# Reading a minibinder interface on DNA topoisomerase I

The target is DNA topoisomerase I from Candidatus Bathyarchaeota, possibly a single domain of it.

Target sequence: MKCPICGREVLPGGNFCDRHSAAYRSLLEGFKKWGKAMKIGWREYLKALVDNPNTGQWVKEVARHLAEEKA

Starting minibinder sequence: MVLVKNLFKLFKVIVEEIENLSKRVRKRLKRVVRKELRKTKKRFKGKKEISLKEAFDSYHELYQAMKKEFKSKKDRKEVEKLFPPFSPENQ

Predicted structure:
């Protein structure tokens, strides 16, 4: 199976390659902490990550993908 | 726009998470959070709401302040656990 973001091989049992899988987990952990405390929704959180220059590039790619796929 | 009180709540959540880190970093990190919280309260004094960008910038500034407290890679990795989206691994 191929990573929907970059076309690299998907990790066994996963939905993304190694880099995007790690970024996805970081994104989710950030939402659990930051999004819950700030009381923002999932879509607002994804936009904040994409728009912030300090967000890691791999996390931005996952955030952009998630924002586009399940609109 | 987000509520300023919720940004303060985020700082409290981070203090709670520091208890899950190595004992050698806890005391200094708690001190850093208290210092940064005082600065943040002064910065946003009189405001009920701030932009999402301002909130995210404050969160990033806390990360940088904590990271500056430690020089060893081992201790800096403890700090990174508190701020997953900013981890060097995601750069």

Every structure and effect described here is a computed prediction, with no experiment to confirm it.

## 1. N6V and F56L

Binder N6 rests against target M38 and hydrogen-bonds to its backbone, while binder F56 contacts target W34, A48, L49 and N52. Which is predicted to bind more strongly, the start or a candidate with N6V and F56L?

The start, by a wide margin, so it stays. The candidate cannot be placed reliably on the target, and either mutation could be responsible.

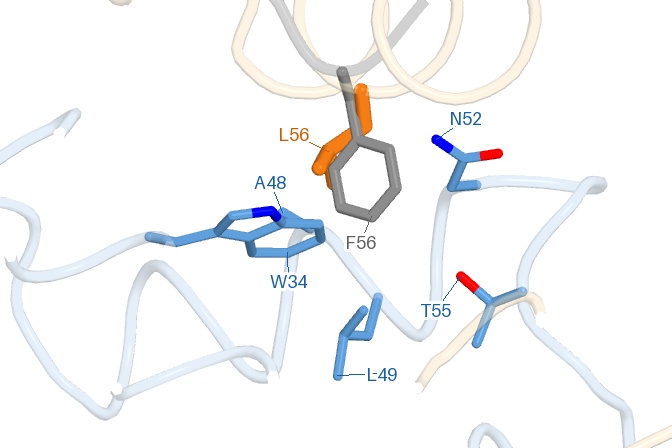
F56L near target W34, A48, L49 and N52, with the old side chain gray, the new one orange and target residues blue. In every panel, a dashed line is a polar contact in that particular model; the text goes by what most predictions agree on, which may be fewer bonds.

## 2. F56M and H60Y

On binder helix 3, F56 covers the target's W34 patch and H60 meets target N54. Are F56M and H60Y together expected to raise or lower affinity?

They are expected to raise it, making this the best design so far. M56 keeps target W34, A48 and N52, and Y60 keeps N54. Flexible methionine or the larger tyrosine ring may fit better, but their effects cannot be separated.

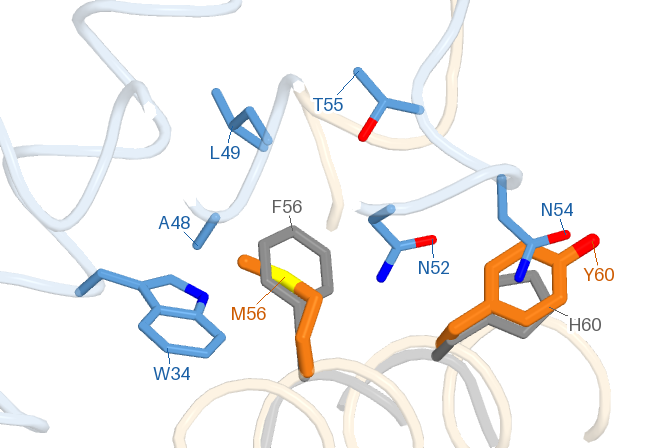
F56M and H60Y beside target W34, A48, N52 and N54.

## 3. L52Y

Binder L52, also on helix 3, sits against target W34, I40 and A48. How would L52Y change engagement?

Predicted engagement weakens, so leucine stays. Tyrosine keeps target I40 and reaches E44 but leaves W34 and A48, suggesting that its ring is too bulky for leucine's spot.

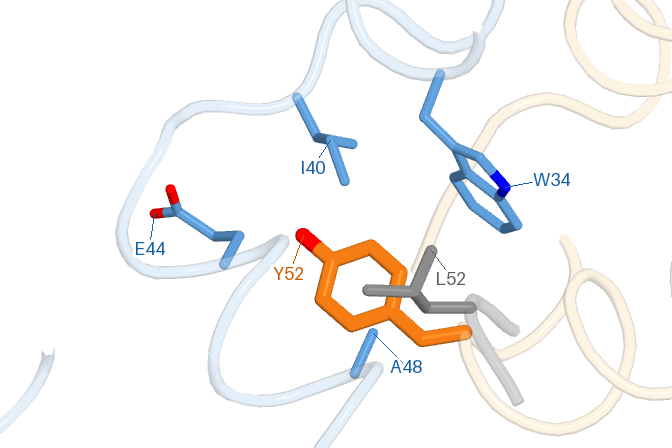
L52Y among target W34, I40, E44 and A48.

## 4. V13Q and Y60L

V13 on binder helix 1 grazes target K33 and A37, and binder Y60 leans on target N54. Does adding V13Q and Y60L beat the best design so far?

No, predicted binding is stronger without them. Both new residues keep similar contacts, while binder L10 and L82 lose theirs with target K33. Neither mutation can be singled out.

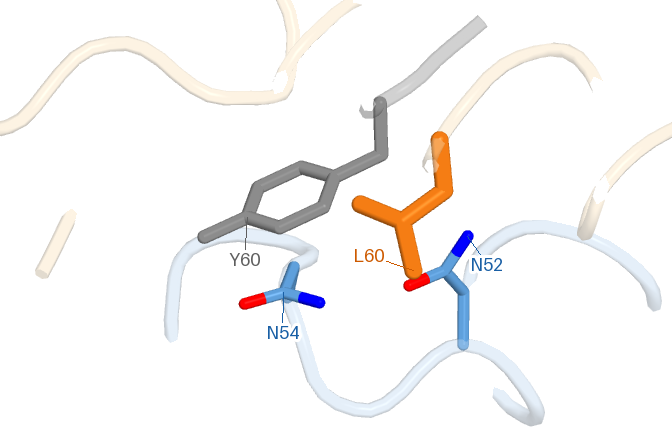
Y60L beside target N52 and N54.

## 5. L10E

L10 on binder helix 1 nestles among target K33, W34, A37 and M38. Should L10E enhance or reduce affinity?

It is expected to reduce it and is dropped. Glutamate retains only target A37, and binder P85 loses its hold on target L49 and G56. A charge probably suits this largely nonpolar patch poorly.

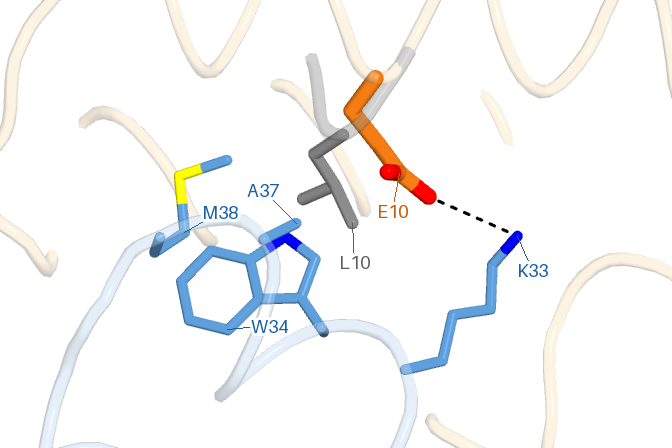
L10E with target K33, W34, A37 and M38.

## 6. M56V

Binder M56 touches target W34, A48 and N52. What would M56V do to engagement?

Modelled engagement is about the same, and methionine stays. Valine gives up target A48 but keeps W34 and N52, so a smaller hydrophobic side chain seems sufficient.

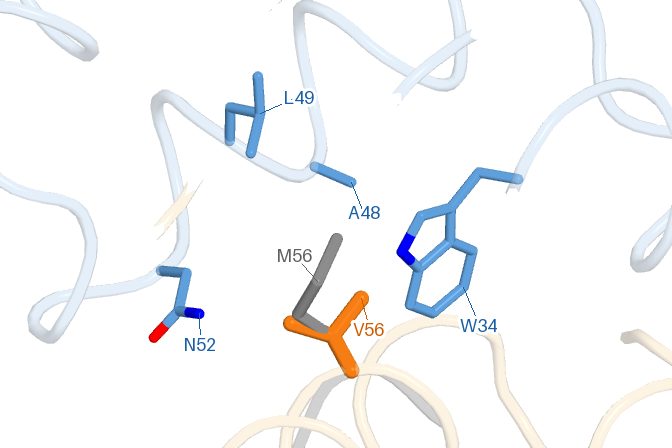
M56V near target W34, A48, L49 and N52.

## 7. L7R

L7 on binder helix 1 lies against target M38. Which ranks higher, L7R or the best design so far?

Neither: predicted binding is comparable, and leucine stays. Arginine finds no stable partner. Binder V2 and N6 also stop resting on target M38 while binder V4 takes it up, suggesting an adaptable edge.

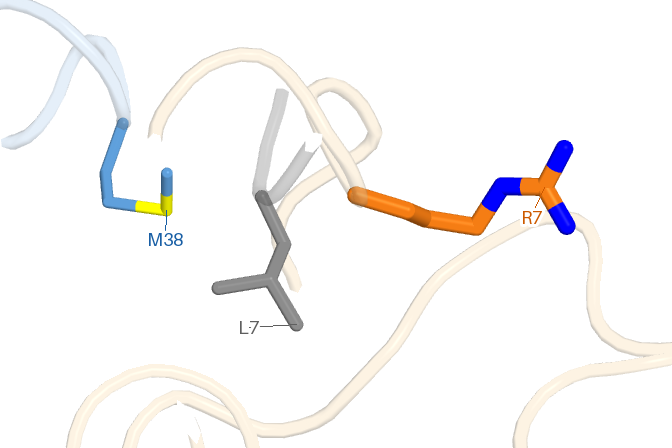
L7R beside target M38.

## 8. L52I

Binder L52 contacts target W34, I40 and A48. Is L52I expected to help or hurt affinity?

It is expected to do neither and is set aside. Isoleucine holds only target W34, so a moderately sized aliphatic side chain may matter more than the exact contacts.

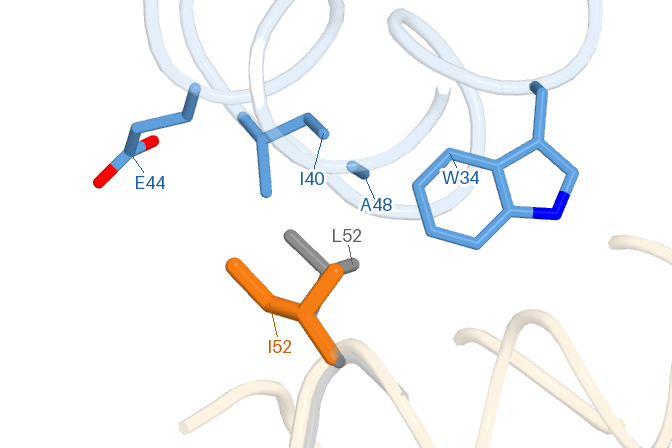
L52I among target W34, I40, E44 and A48.

## 9. E17N

E17 on binder helix 1 lies along target K33 and forms a salt bridge with it. How would E17N affect engagement?

It weakens predicted engagement, so glutamate stays. Shorter and uncharged, asparagine only brushes the lysine, and the lost salt bridge is the likely cost.

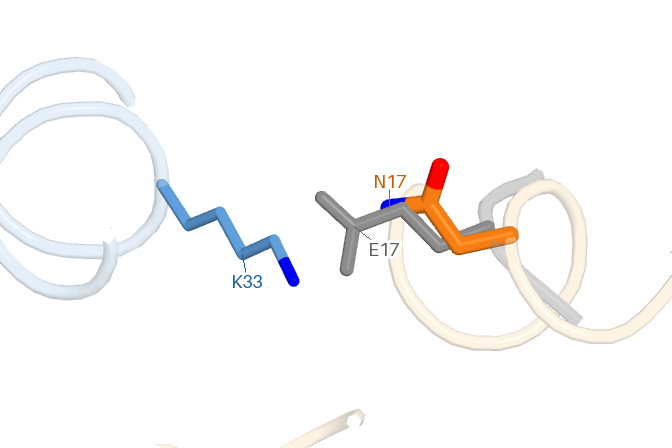
E17N beside target K33.

## 10. E89D

E89, in the binder's C-terminal loop, skims target S26. Does E89D outrank the best design so far?

No, their predicted binding looks equivalent, and glutamate remains. Aspartate grazes target W58 instead, and such marginal contacts probably contribute little.

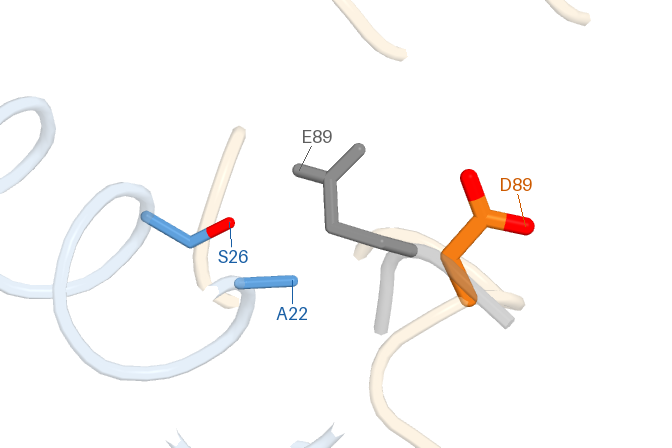
E89D near target A22 and S26.

## 11. E89K

E89K reverses the charge of that same binder residue beside target S26. Should affinity rise or fall?

Little change is expected, and the mutation is left out. Lysine makes only glancing contact with target S26 and W58, so charge seems unimportant here.

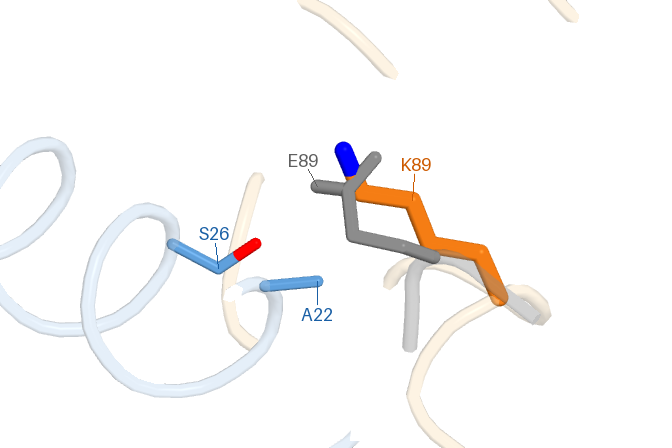
E89K near target A22 and S26.

## 12. E80D

E80 on binder helix 4 has no lasting contact with the target. How would E80D alter engagement?

Predicted engagement strengthens greatly, and this becomes the best design so far. Aspartate makes no stable contact either. Elsewhere, binder V13 gains target K33 and binder L52 gains target E44, while binder L82 loses its backbone hydrogen bond to K33. These shifts do not readily explain so large a gain.

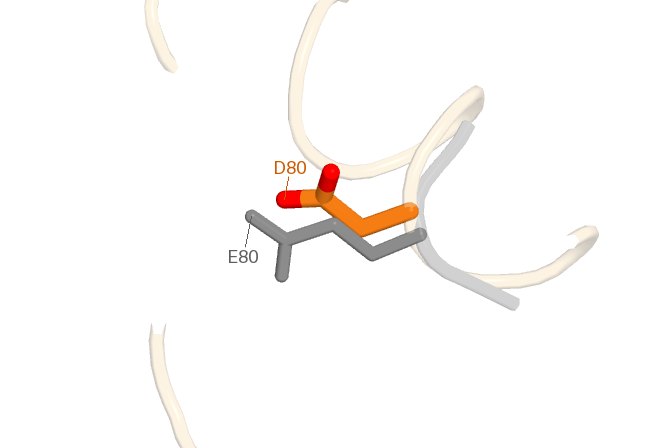
E80D, with no target residue close enough to draw.

## 13. F86Q

Binder F86, in the C-terminal loop, rests on target loop residues N54 and T55. Which should bind more strongly, F86Q or the best design so far?

The predictions favor keeping phenylalanine. Glutamine only skims target L49, N54, T55 and G56, probably because it lacks the ring's broad packing surface.

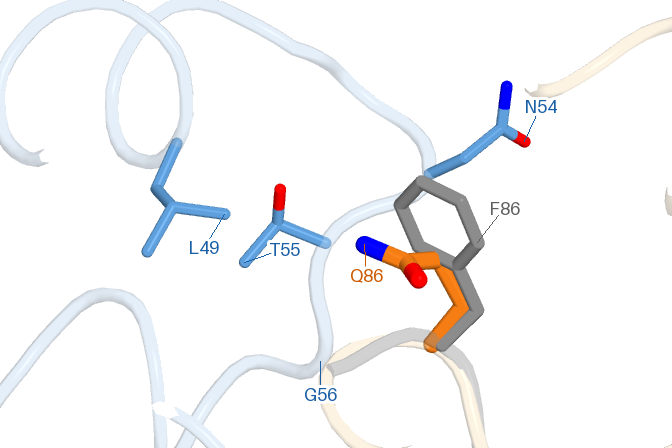
F86Q with target L49, N54, T55 and G56.

## 14. P85E

Neighboring binder P85 touches target G30 and L49 and shares a backbone hydrogen bond with G56. Is P85E expected to enhance or reduce affinity?

It is expected to enhance it and joins the best design so far. Glutamate preserves the target L49 contact and G56 bond, and both packs against and hydrogen-bonds to target Y45. Reaching that tyrosine plausibly explains the gain.

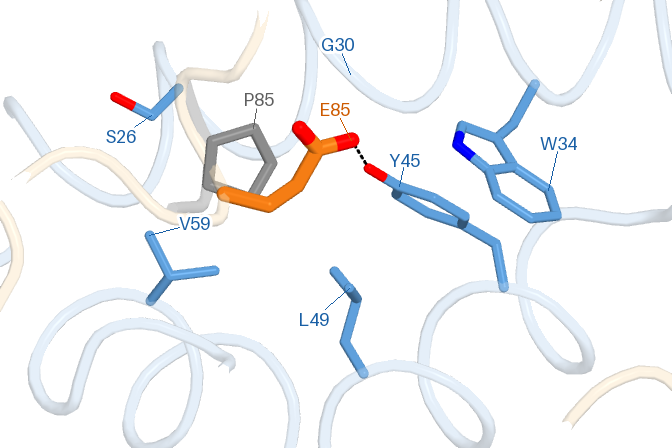
P85E near target G30, W34, Y45 and L49.

## 15. L10W

Binder L10 still sits among target K33, W34, A37 and M38. What would L10W do to engagement?

Modelled engagement weakens, so leucine stays. Tryptophan keeps only target W34 and A37, and binder V13 and I14 lose target K33. With glutamate also disfavored, the site seems to need both leucine's size and its nonpolar character.

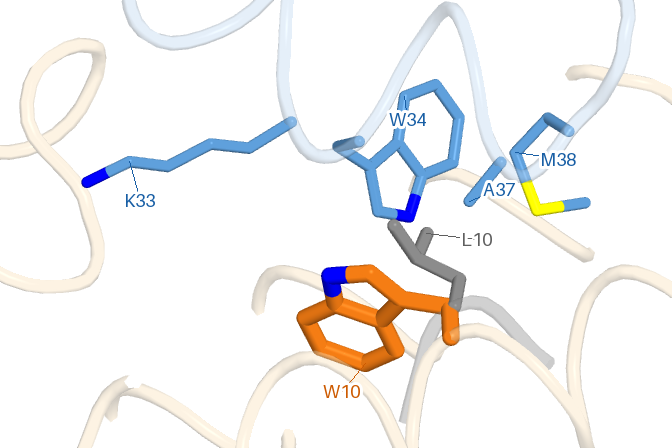
L10W with target K33, W34, A37 and M38.

## 16. L7Y and A55F

Binder L7 meets target M38, and A55 on binder helix 3 meets target W34. How does a candidate with L7Y and A55F rank against the best design so far?

Its predicted binding is weaker, so both are dropped. Y7 has no stable contact, while F55 touches target W34 and M38, which binder L10 loses. New polar contacts elsewhere apparently cannot compensate. Since position 7 tolerates arginine, crowding by F55 is the likelier cause, though it is not tested alone.

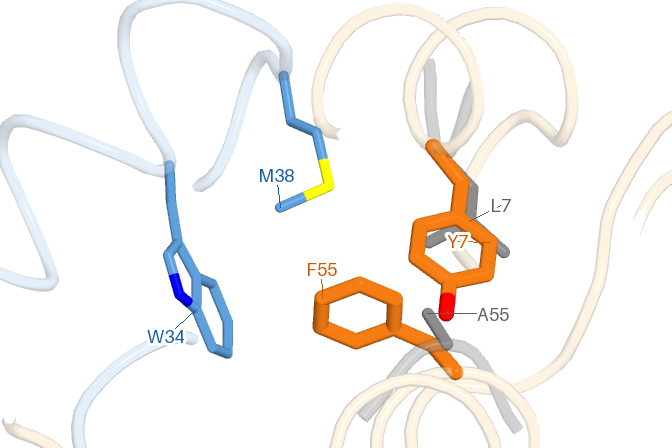
A55F and L7Y beside target W34 and M38.

## 17. S72T and E85L

Binder S72 lies in a loop without stable target contact, while binder E85 engages target Y45, L49 and G56. Should S72T with E85L raise or lower affinity?

The pair is expected to lower it and is not kept. T72 stays off the interface, and L85 retains only target L49. The lost hydrogen bonds to target Y45 and G56 are a plausible cause.

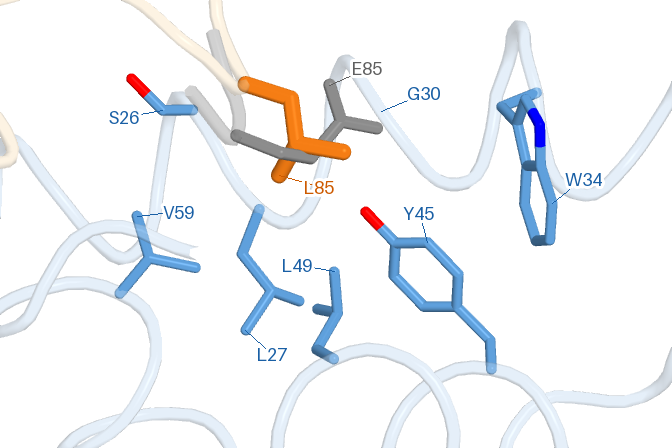
E85L near target W34, Y45 and L49.

## 18. E16D and E85L

E16 on binder helix 1 forms a salt bridge with target K36, and binder E85 hydrogen-bonds to target Y45 and G56. How would E16D with E85L change engagement?

Predicted engagement weakens, so both glutamates stay. The shorter D16 loses its bridge, and L85 again holds only target L49. Suspicion falls on the recurring E85L, although neither candidate isolates it.

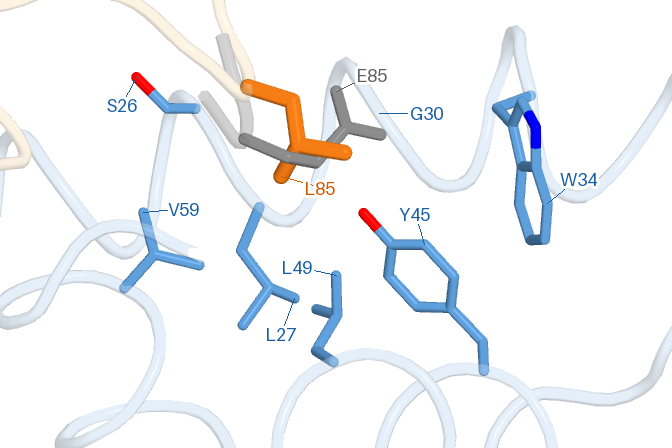
E85L with target G30, Y45, L49 and V59.

## 19. L82R

L82 on binder helix 4 hydrogen-bonds through its backbone to target K33. Which should bind more strongly, L82R or the best design so far?

They look equivalent in the predictions, and leucine stays. Arginine keeps the bond, presumably because it does not involve the binder's side chain.

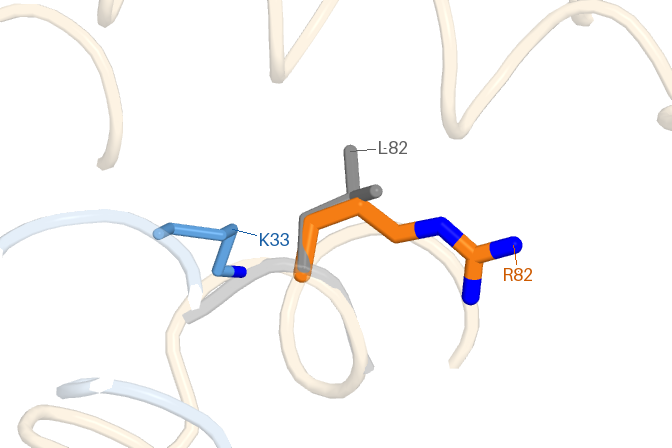
L82R beside target K33.

## What this target wants from a binder

The best design overall carries F56M, H60Y, E80D and P85E, and is predicted to bind far more strongly than the start.

Final sequence: MVLVKNLFKLFKVIVEEIENLSKRVRKRLKRVVRKELRKTKKRFKGKKEISLKEAMDSYYELYQAMKKEFKSKKDRKEVDKLFPEFSPENQ

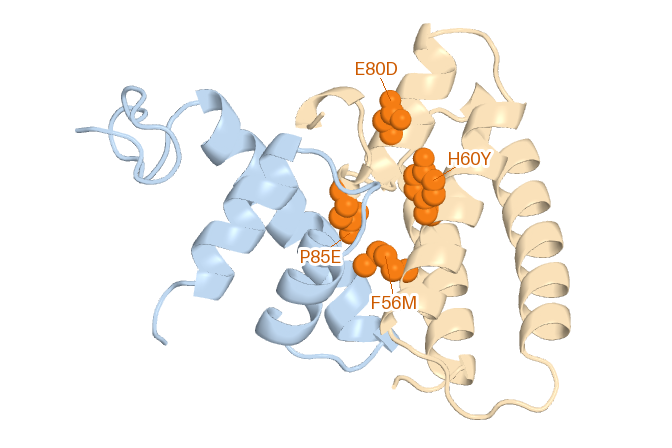
The final complex, with the target pale blue, the binder pale orange and side chains that differ from the start as orange spheres.

The predictions favor well-fitted nonpolar side chains around target W34, M38 and A48. In the binder, that means leucine at 10, leucine or isoleucine at 52, methionine or valine at 56, and probably a small residue at 55. Binder Y59 also covers target W34, while binder Y60 and F86 set aromatic rings against target N54.

Around this core, they favor binder glutamates at 17, pairing with target K33, and at 85, reaching target Y45. Binder E16 and N90 add polar contacts whose individual worth is untested. Aspartate is strongly favored at 80 for reasons that remain unclear, while positions 7, 82 and 89 tolerate the single mutations tried.

The changes to avoid, as modelled, are glutamate or tryptophan at binder position 10, bulky rings at 52 and probably 55, and mutations that give up the salt bridge at 17, the ring at 86 or, most likely, the hydrogen bonds at 85.